Interviewer: What is the target?

Designer: NUDT14, a uridine diphosphate glucose pyrophosphatase from hard ticks, or possibly one domain of it. The site spans strands, short helices and loops, and an 89-residue minibinder meets it mainly with its second and third helices.

Interviewer: The target sequence is: MWEFMESHDSVSAVIHNTTRDVLVFVRQFRPAVYYSQIPARELASGAPIDTRKHPGNLGVTLELCAGILDNKKLTSAETMREEILEECGYDVPLANIQRVTSARAGTIEGAMEELFFAEVTDDMKKTAGGGLEEQGEMIDVVELTRAEAKKVLFDDHIMKPAVLLFGVTWFLEVKSKQQKGFNNV

The starting binder is: MEFDDLYRLFEEFLRRSAERNGGPISYEEFLDVFIRLFNVVQKDWREEAKRDGKDPDDPDIRQEKFELFQQAYKEFQKFYRENFLRRRR

A model of the two together, with the target as the first chain:
Amino acid sequence: MWEFMESHDSVSAVIHNTTRDVLVFVRQFRPAVYYSQIPARELASGAPIDTRKHPGNLGVTLELCAGILDNKKLTSAETMREEILEECGYDVPLANIQRVTSARAGTIEGAMEELFFAEVTDDMKKTAGGGLEEQGEMIDVVELTRAEAKKVLFDDHIMKPAVLLFGVTWFLEVKSKQQKGFNNV
Amino acid sequence: MEFDDLYRLFEEFLRRSAERNGGPISYEEFLDVFIRLFNVVQKDWREEAKRDGKDPDDPDIRQEKFELFQQAYKEFQKFYRENFLRRRR
């Protein structure tokens, strides 16, 4: 199985732009997501993939800003800061990044995924983002309102990872409702 | 199939798409071209597996094709971005 060949610890962030009250995501093509959607019998037949039946956008995934922990000189929070700048274009202070939780990304490979929360403002936006060209990254920055993000949680036509589901839910139901009186209905 | 052959074939597919458009290639079109290139690679892998006495439908063979598909994407989107994406703004 493919998952036995690679296991890397990673960081992800729920990003809230407080200037416009939107959540910031990324969207990119993931070959693994595309390929996993082709029925096994079609792949086993050896027939060419019919791109009219399976268009490339099936592999386009909405994700949290994320990165692999591959620089031993950086803490996980510092890596998260670098990824936010590279992918989303925000130069966010480390003080605006807080750890939320961690989990295993899957039970087969056991990689650790650490979830952060970052508050950004429009004044922190320094580039358009889009990832590192020299590493072959081509990433769209996507902003969703709270209502739009809530709709994403249950829209099966939007490909998304589990960490996004938890991160958005945590923001909407925990972070946003931290004031005790508001949550006491 | 060697990477130089793959690169040449990818460039040819993109060029044909650009000629049909009379202009730049959209990201959606790039993805279509990239996936169609995978079909060529899959055919080559099936022929190689048969030459080696292997079952081309073996899960391990499928895993190798998947790895190639993922690796090629990184190289080819860089090439697409540099040569076929609109340069305005």

How are the swaps judged?

Designer: All structures and outcomes are computed, with effects inferred by comparing predicted interfaces rather than by measurement. Each mutant is set against the reference, the best design so far.

Interviewer: Tell me plainly whether F30V with Q42H helps or harms binding.

Designer: It helps, by prediction, and becomes the reference. Binder position 30 has no steady contact either way, and His42, like the glutamine, only grazes the target's Leu43 and Gly46. Elsewhere, binder Phe69 gains packing on target Phe29, and binder Asp32 trades its hydrogen bond to target Thr51 for packing there and a bond to the target's Gly56 backbone. Neither swap can take sole credit.

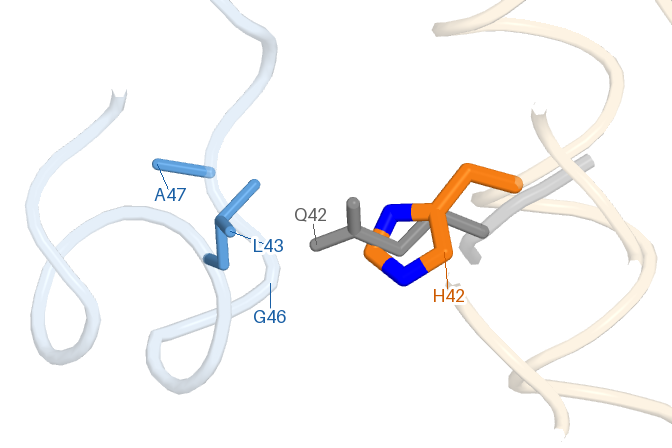
Q42H beside target Leu43, Gly46 and Ala47, with the old side chain gray, the new one orange and target residues blue. Only one of the repeated predictions is pictured each time, with dashes for its possible hydrogen bonds; only those that persist from model to model count as bonds in the text.

Interviewer: Does F66W with E67K strengthen or weaken the complex?

Designer: It weakens the modelled complex. In the third helix, binder Trp66 keeps phenylalanine's packing on target Ala32 and Tyr35, reaches Pro31 and adds a backbone hydrogen bond to Tyr35. Position 67 makes no steady contact with either charge. Binder Asp32 loses its packing on target Thr51, but the contacts don't clearly explain the decline.

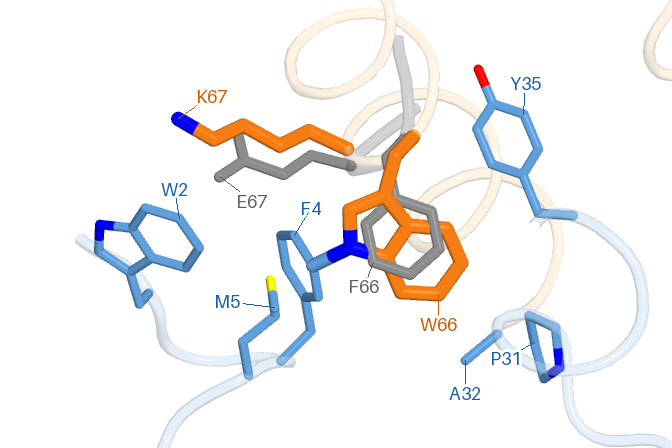
F66W and E67K near target Pro31, Ala32 and Tyr35.

Interviewer: Is the effect of R36Y with Q63E on affinity positive, negative or null?

Designer: Strongly negative, as predicted. Binder Tyr36 gives up arginine's light touch on target Thr51, while Glu63 moves from brushing target Trp2 to bonding with the Met1 backbone. Binder Phe34 and Phe38 lose their packing on target Phe29 and Ile49, respectively. A bond at the chain's end probably cannot repay that lost hydrophobic contact.

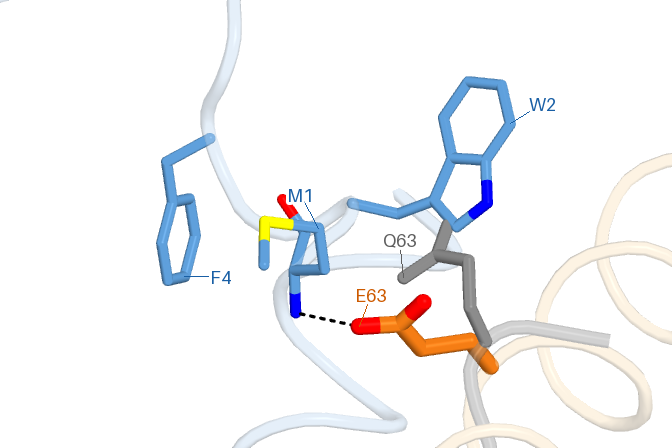
Q63E with target Met1, Trp2 and Phe4.

Interviewer: Does V30W help or harm?

Designer: It harms predicted binding badly. Neither side chain contacts the target steadily, yet the pose shifts, and binder Tyr27 and Asp32 lose their hydrogen bonds to the target's backbone at Phe29 and Gly56. I infer that so large a ring disturbs how the second helix sits.

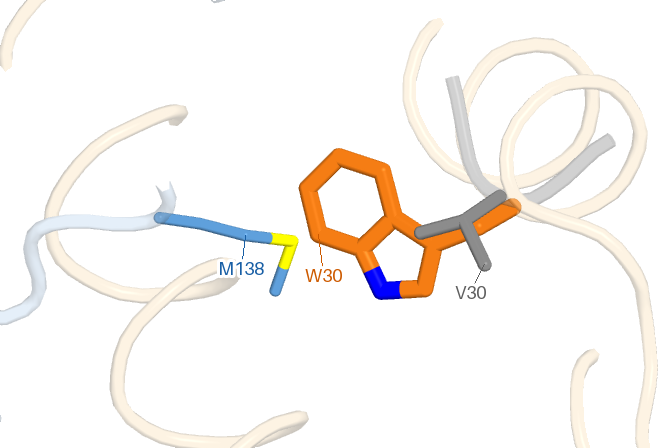
V30W near target Met138.

Interviewer: Do E28D, R46G, E67D and Y73M together strengthen or weaken the complex?

Designer: They weaken it greatly in the prediction, leaving no reliable pose. In the reference, binder Glu28 rests on target Asn57, Arg46 on target Gly46, and Tyr73 on target Phe29 and Pro31, while Glu67 has no steady partner. Glycine can also loosen a helix, but I can't single out a cause.

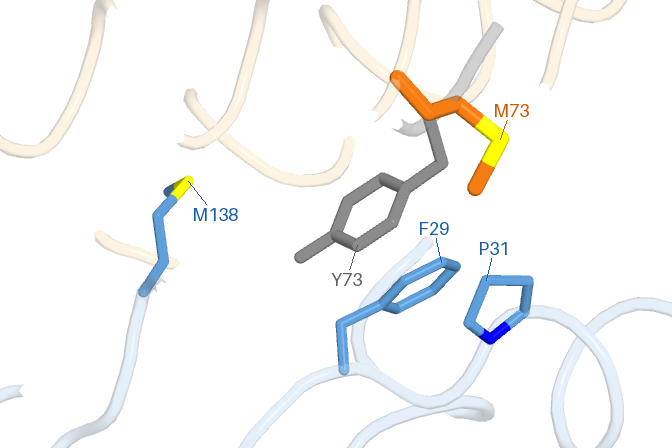
Y73M, laid onto the reference pose, with target Phe29, Pro31 and Met138.

Interviewer: Is the effect of F66Y positive, negative or null?

Designer: Sharply negative for computed affinity. Binder Tyr66 packs on target Ala32 and Tyr35 just as phenylalanine does, though binder Asp32 again loses its packing on target Thr51. The only chemical addition is a hydroxyl, so this nonpolar patch may have no room or partner for it.

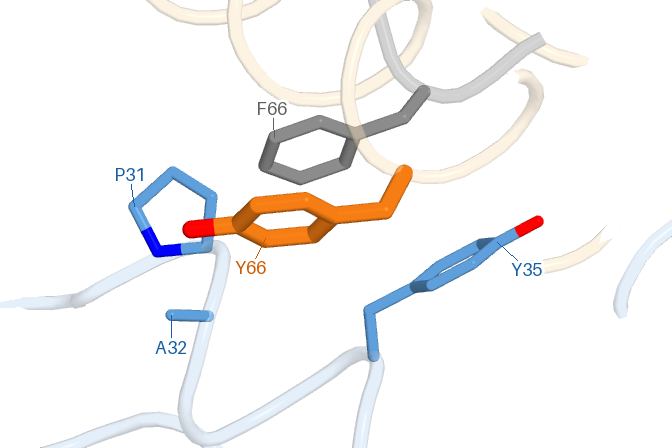
F66Y against target Pro31, Ala32 and Tyr35.

Interviewer: Does F66L with F69V help or harm?

Designer: It is expected to do great harm, and no dependable pose emerges. Between them, the binder's two phenylalanines cover target Phe29, Pro31, Ala32, Tyr34 and Tyr35. Leucine and valine are still hydrophobic, but probably lack the reach and flat faces to cover that ring-rich surface.

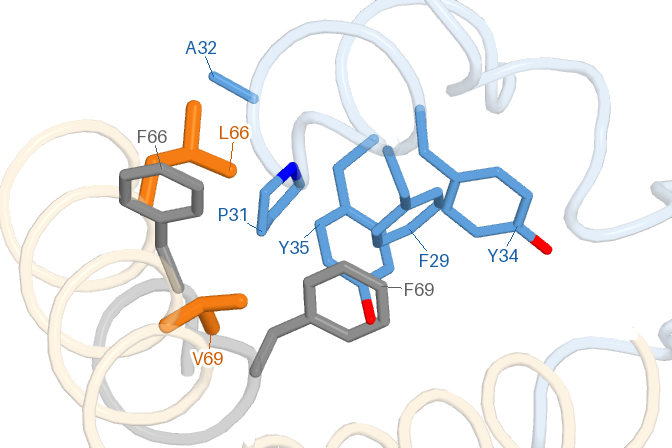
F66L and F69V with target Phe29, Pro31, Ala32, Tyr34 and Tyr35.

Interviewer: Do Y27K, E28D, F34S and E67L strengthen or weaken the complex?

Designer: They weaken it severely, and the model cannot place the binder with confidence. In the reference, binder Tyr27 bonds to the target's Phe29 backbone and leans on Met138, binder Phe34 packs on that same Phe29, and Glu28 meets target Asn57. Replacing both rings with polar groups plausibly undoes this packing, though the other swaps may contribute.

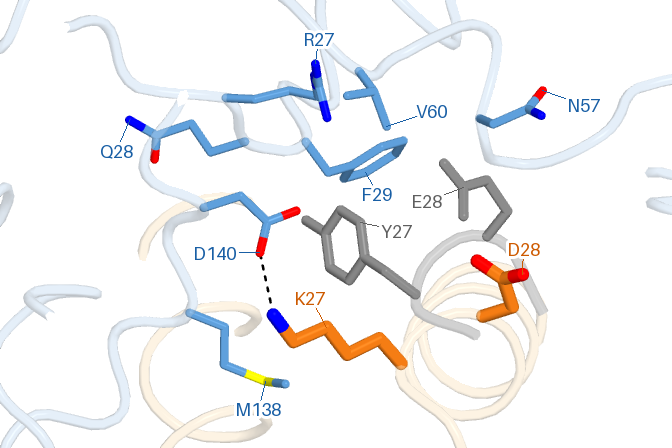
Y27K and E28D near target Arg27, Phe29, Asn57 and Met138.

Interviewer: What about R36T with E67W: positive, negative or null?

Designer: Heavily negative by prediction, with no trustworthy pose. Binder Arg36 only brushes target Thr51 and Glu67 has no steady contact, so lost contacts don't explain it.

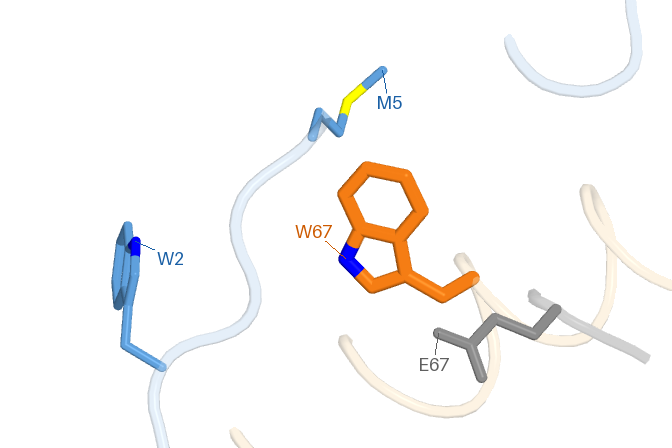
E67W near target Trp2 and Met5.

Interviewer: Does R36D help or harm?

Designer: Neither, really, in the model, so the reference stays. Binder Asp36 grazes target Thr51 as arginine does. Since reversing the charge matters so little, the positive charge here seems dispensable.

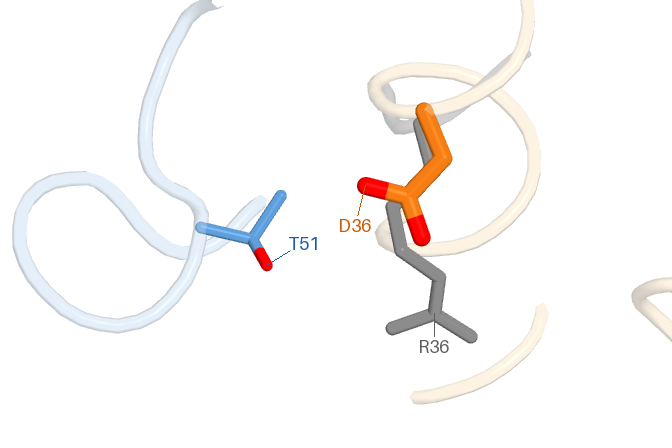
R36D beside target Thr51.

Interviewer: Does R46Y with P56L strengthen or weaken the complex?

Designer: It strengthens the predicted complex, and both swaps carry forward. Binder Tyr46 lies across target Ser45 and Gly46, where arginine packs only on the glycine. In a binder loop, Leu56 brushes target Ala44, which proline doesn't steadily reach. Binder His42 also settles on target Gly46, and Tyr73 on target Met138. A flat ring may suit such small target residues, though neither swap is tested alone.

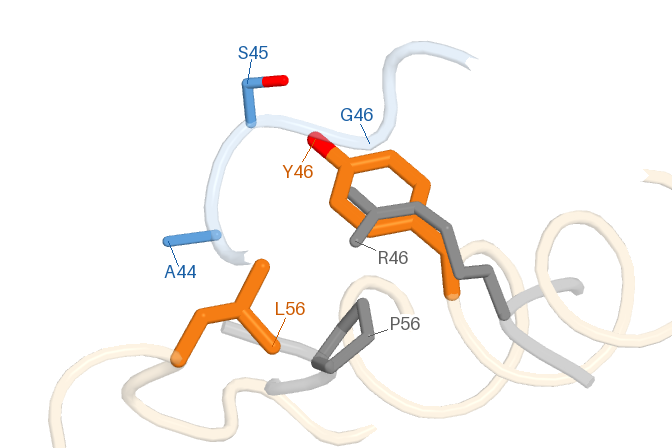
R46Y and P56L with target Ala44, Ser45 and Gly46.

Interviewer: Is the effect of Y27V with F66A positive, negative or null?

Designer: Very negative for expected affinity. Binder Val27 cannot make tyrosine's hydrogen bond to the target's Phe29 backbone, leaves Met138 and merely brushes Asp140. Binder Ala66 keeps target Tyr35 but loses Ala32. Both smaller side chains probably leave gaps, and I can't divide the blame.

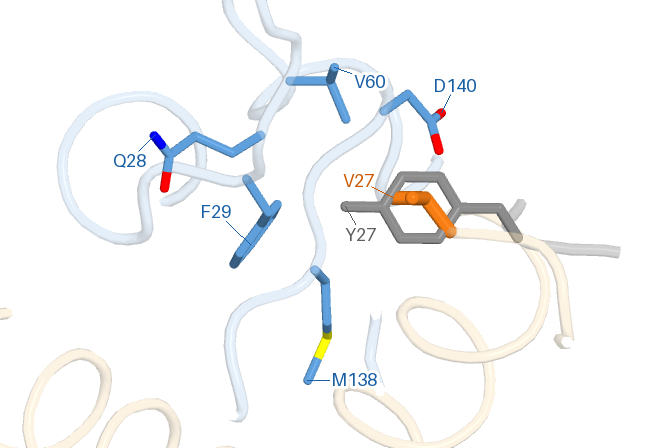
Y27V near target Phe29, Met138 and Asp140.

Interviewer: Does R87K help or harm?

Designer: Neither, as computed, so it isn't kept. Both residues are positively charged and sit in the binder's tail without steady target contact.

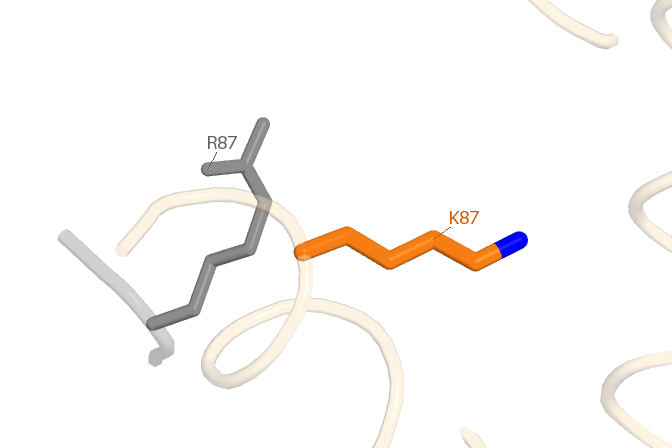
R87K, with the old binder laid onto the new pose and no target residue close enough to draw.

Interviewer: Do Y27H, N39F, F69R and Y73S strengthen or weaken the complex?

Designer: They weaken it drastically in the model, which finds no convincing pose. Binder Asn39 hydrogen-bonds to the target's Ile49 backbone, something phenylalanine's side chain cannot do. The other swaps replace binder rings that pack around target Phe29, Pro31 and Met138 with more polar groups. Any of these could matter.

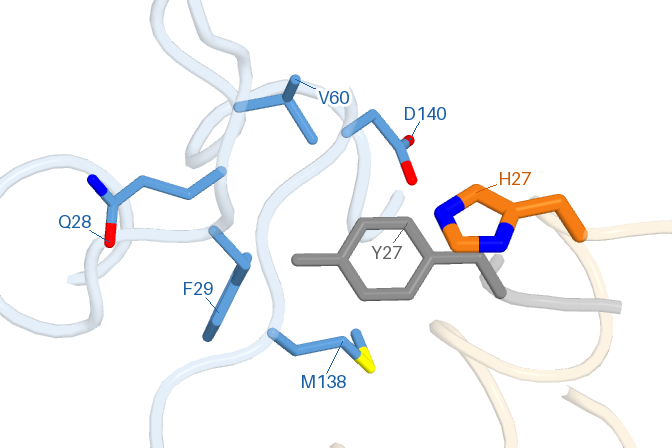
Y27H near target Gln28, Phe29, Met138 and Asp140.

Interviewer: Is F69I with L85V positive, negative or null?

Designer: Negative for predicted affinity. Binder Ile69 holds target Pro31 and Tyr35 but loses Phe29 and Tyr34, while position 85 has no steady contact either way. The pose shifts, and binder Asp32 and Lys65 lose bonds to the target's backbone at Gly56 and Leu43. The missing ring is the likelier cause, though it isn't isolated.

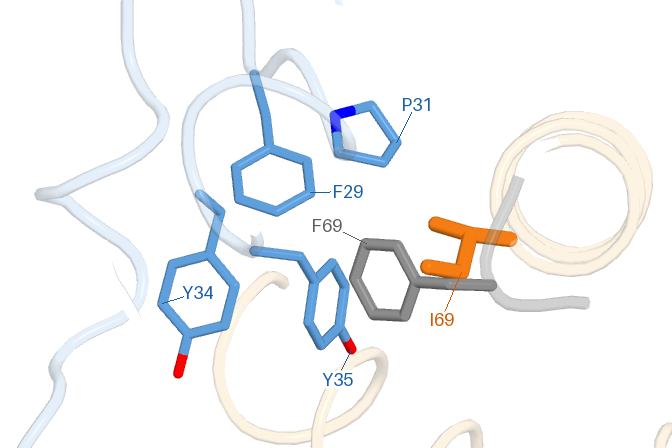
F69I against target Phe29, Pro31, Tyr34 and Tyr35.

Interviewer: Does Y73I help or harm?

Designer: It helps predicted binding and gives a new reference. Binder Ile73 packs only on target Phe29, whereas tyrosine also reaches Pro31 and Met138. But binder Glu28 gains a salt bridge with target Arg27, Tyr27 meets target Asp140, and Phe34 moves from target Phe29 to Met138. Some other packing is lost, yet a compact, branched hydrophobic residue may let its neighbours settle better.

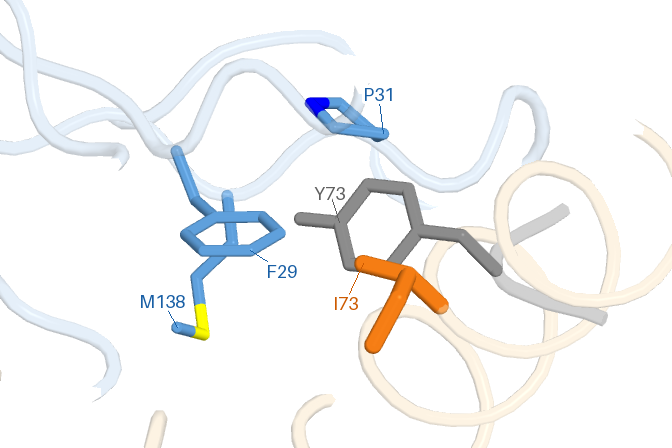
Y73I with target Phe29, Pro31 and Met138.

Interviewer: Do L31V, F34L, D57E and Q70E strengthen or weaken the complex?

Designer: They strengthen it, by prediction, and all are kept. Binder Val31 retains leucine's packing on target Phe29 and Gly56, and Glu70 retains glutamine's on target Pro31. Leu34 only grazes target Met138, where phenylalanine packs, and Glu57 loses a faint touch on target Ala44. Meanwhile, binder Val30 reaches target Met138, and Tyr27 adds a bond to that residue's backbone and packing on Gln28. Smaller side chains may let the helix sit closer, but the credit belongs to the group.

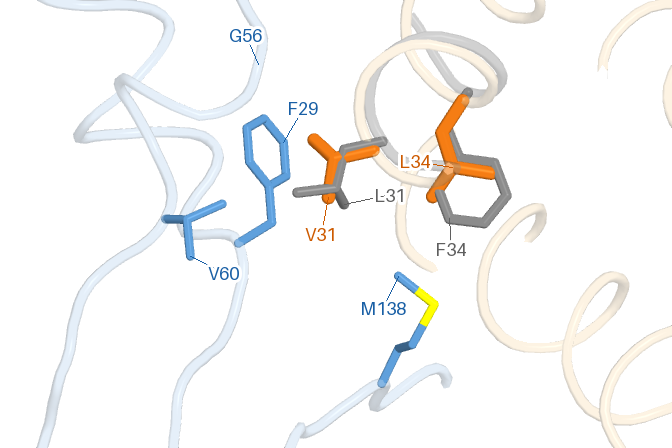
L31V and F34L near target Phe29, Gly56, Val60 and Met138.

Interviewer: Which design comes out best overall?

Designer: That mutant, with a confidently modelled interface and far better predicted binding than the start. It carries F30V, L31V, F34L, Q42H, R46Y, P56L, D57E, Q70E and Y73I.

Its sequence is: MEFDDLYRLFEEFLRRSAERNGGPISYEEVVDVLIRLFNVVHKDWYEEAKRDGKDLEDPDIRQEKFELFEQAIKEFQKFYRENFLRRRR

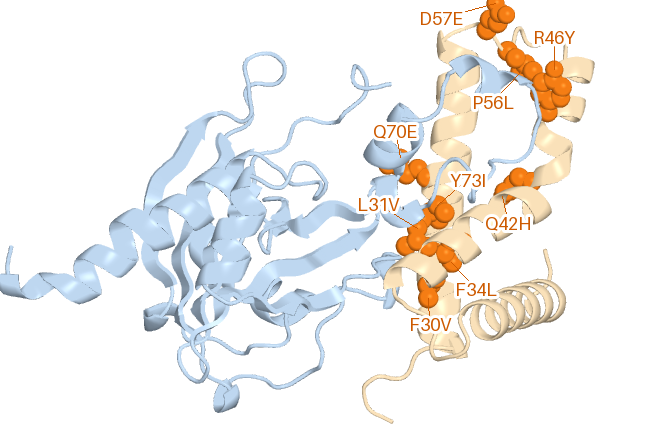
The final complex, with the target pale blue, the binder pale orange and side chains that differ from the start as orange spheres.

Interviewer: So what does this target want from a binder?

Designer: The predictions favor hydrophobic cover over target Phe29, Pro31, Tyr34 and Tyr35, supplied by phenylalanines at binder positions 66 and 69 and the compact Val31, Ile35 and Ile73. They favor binder Tyr27, which packs on target Met138 and bonds to the backbone there and at Phe29.

Around that core, binder Asp32, Asn39, Gln77 and Arg81 supply hydrogen bonds to the target's backbone, Glu28 pairs with target Arg27, and Tyr46 covers target Ala44 to Gly46. Those roles are seen in the model rather than tested singly.

The clearest things to avoid are tryptophan at binder position 30 and tyrosine at 66. Mutants that replace the rings at 27, 66 or 69 all fare worse in the predictions, though mostly alongside other swaps.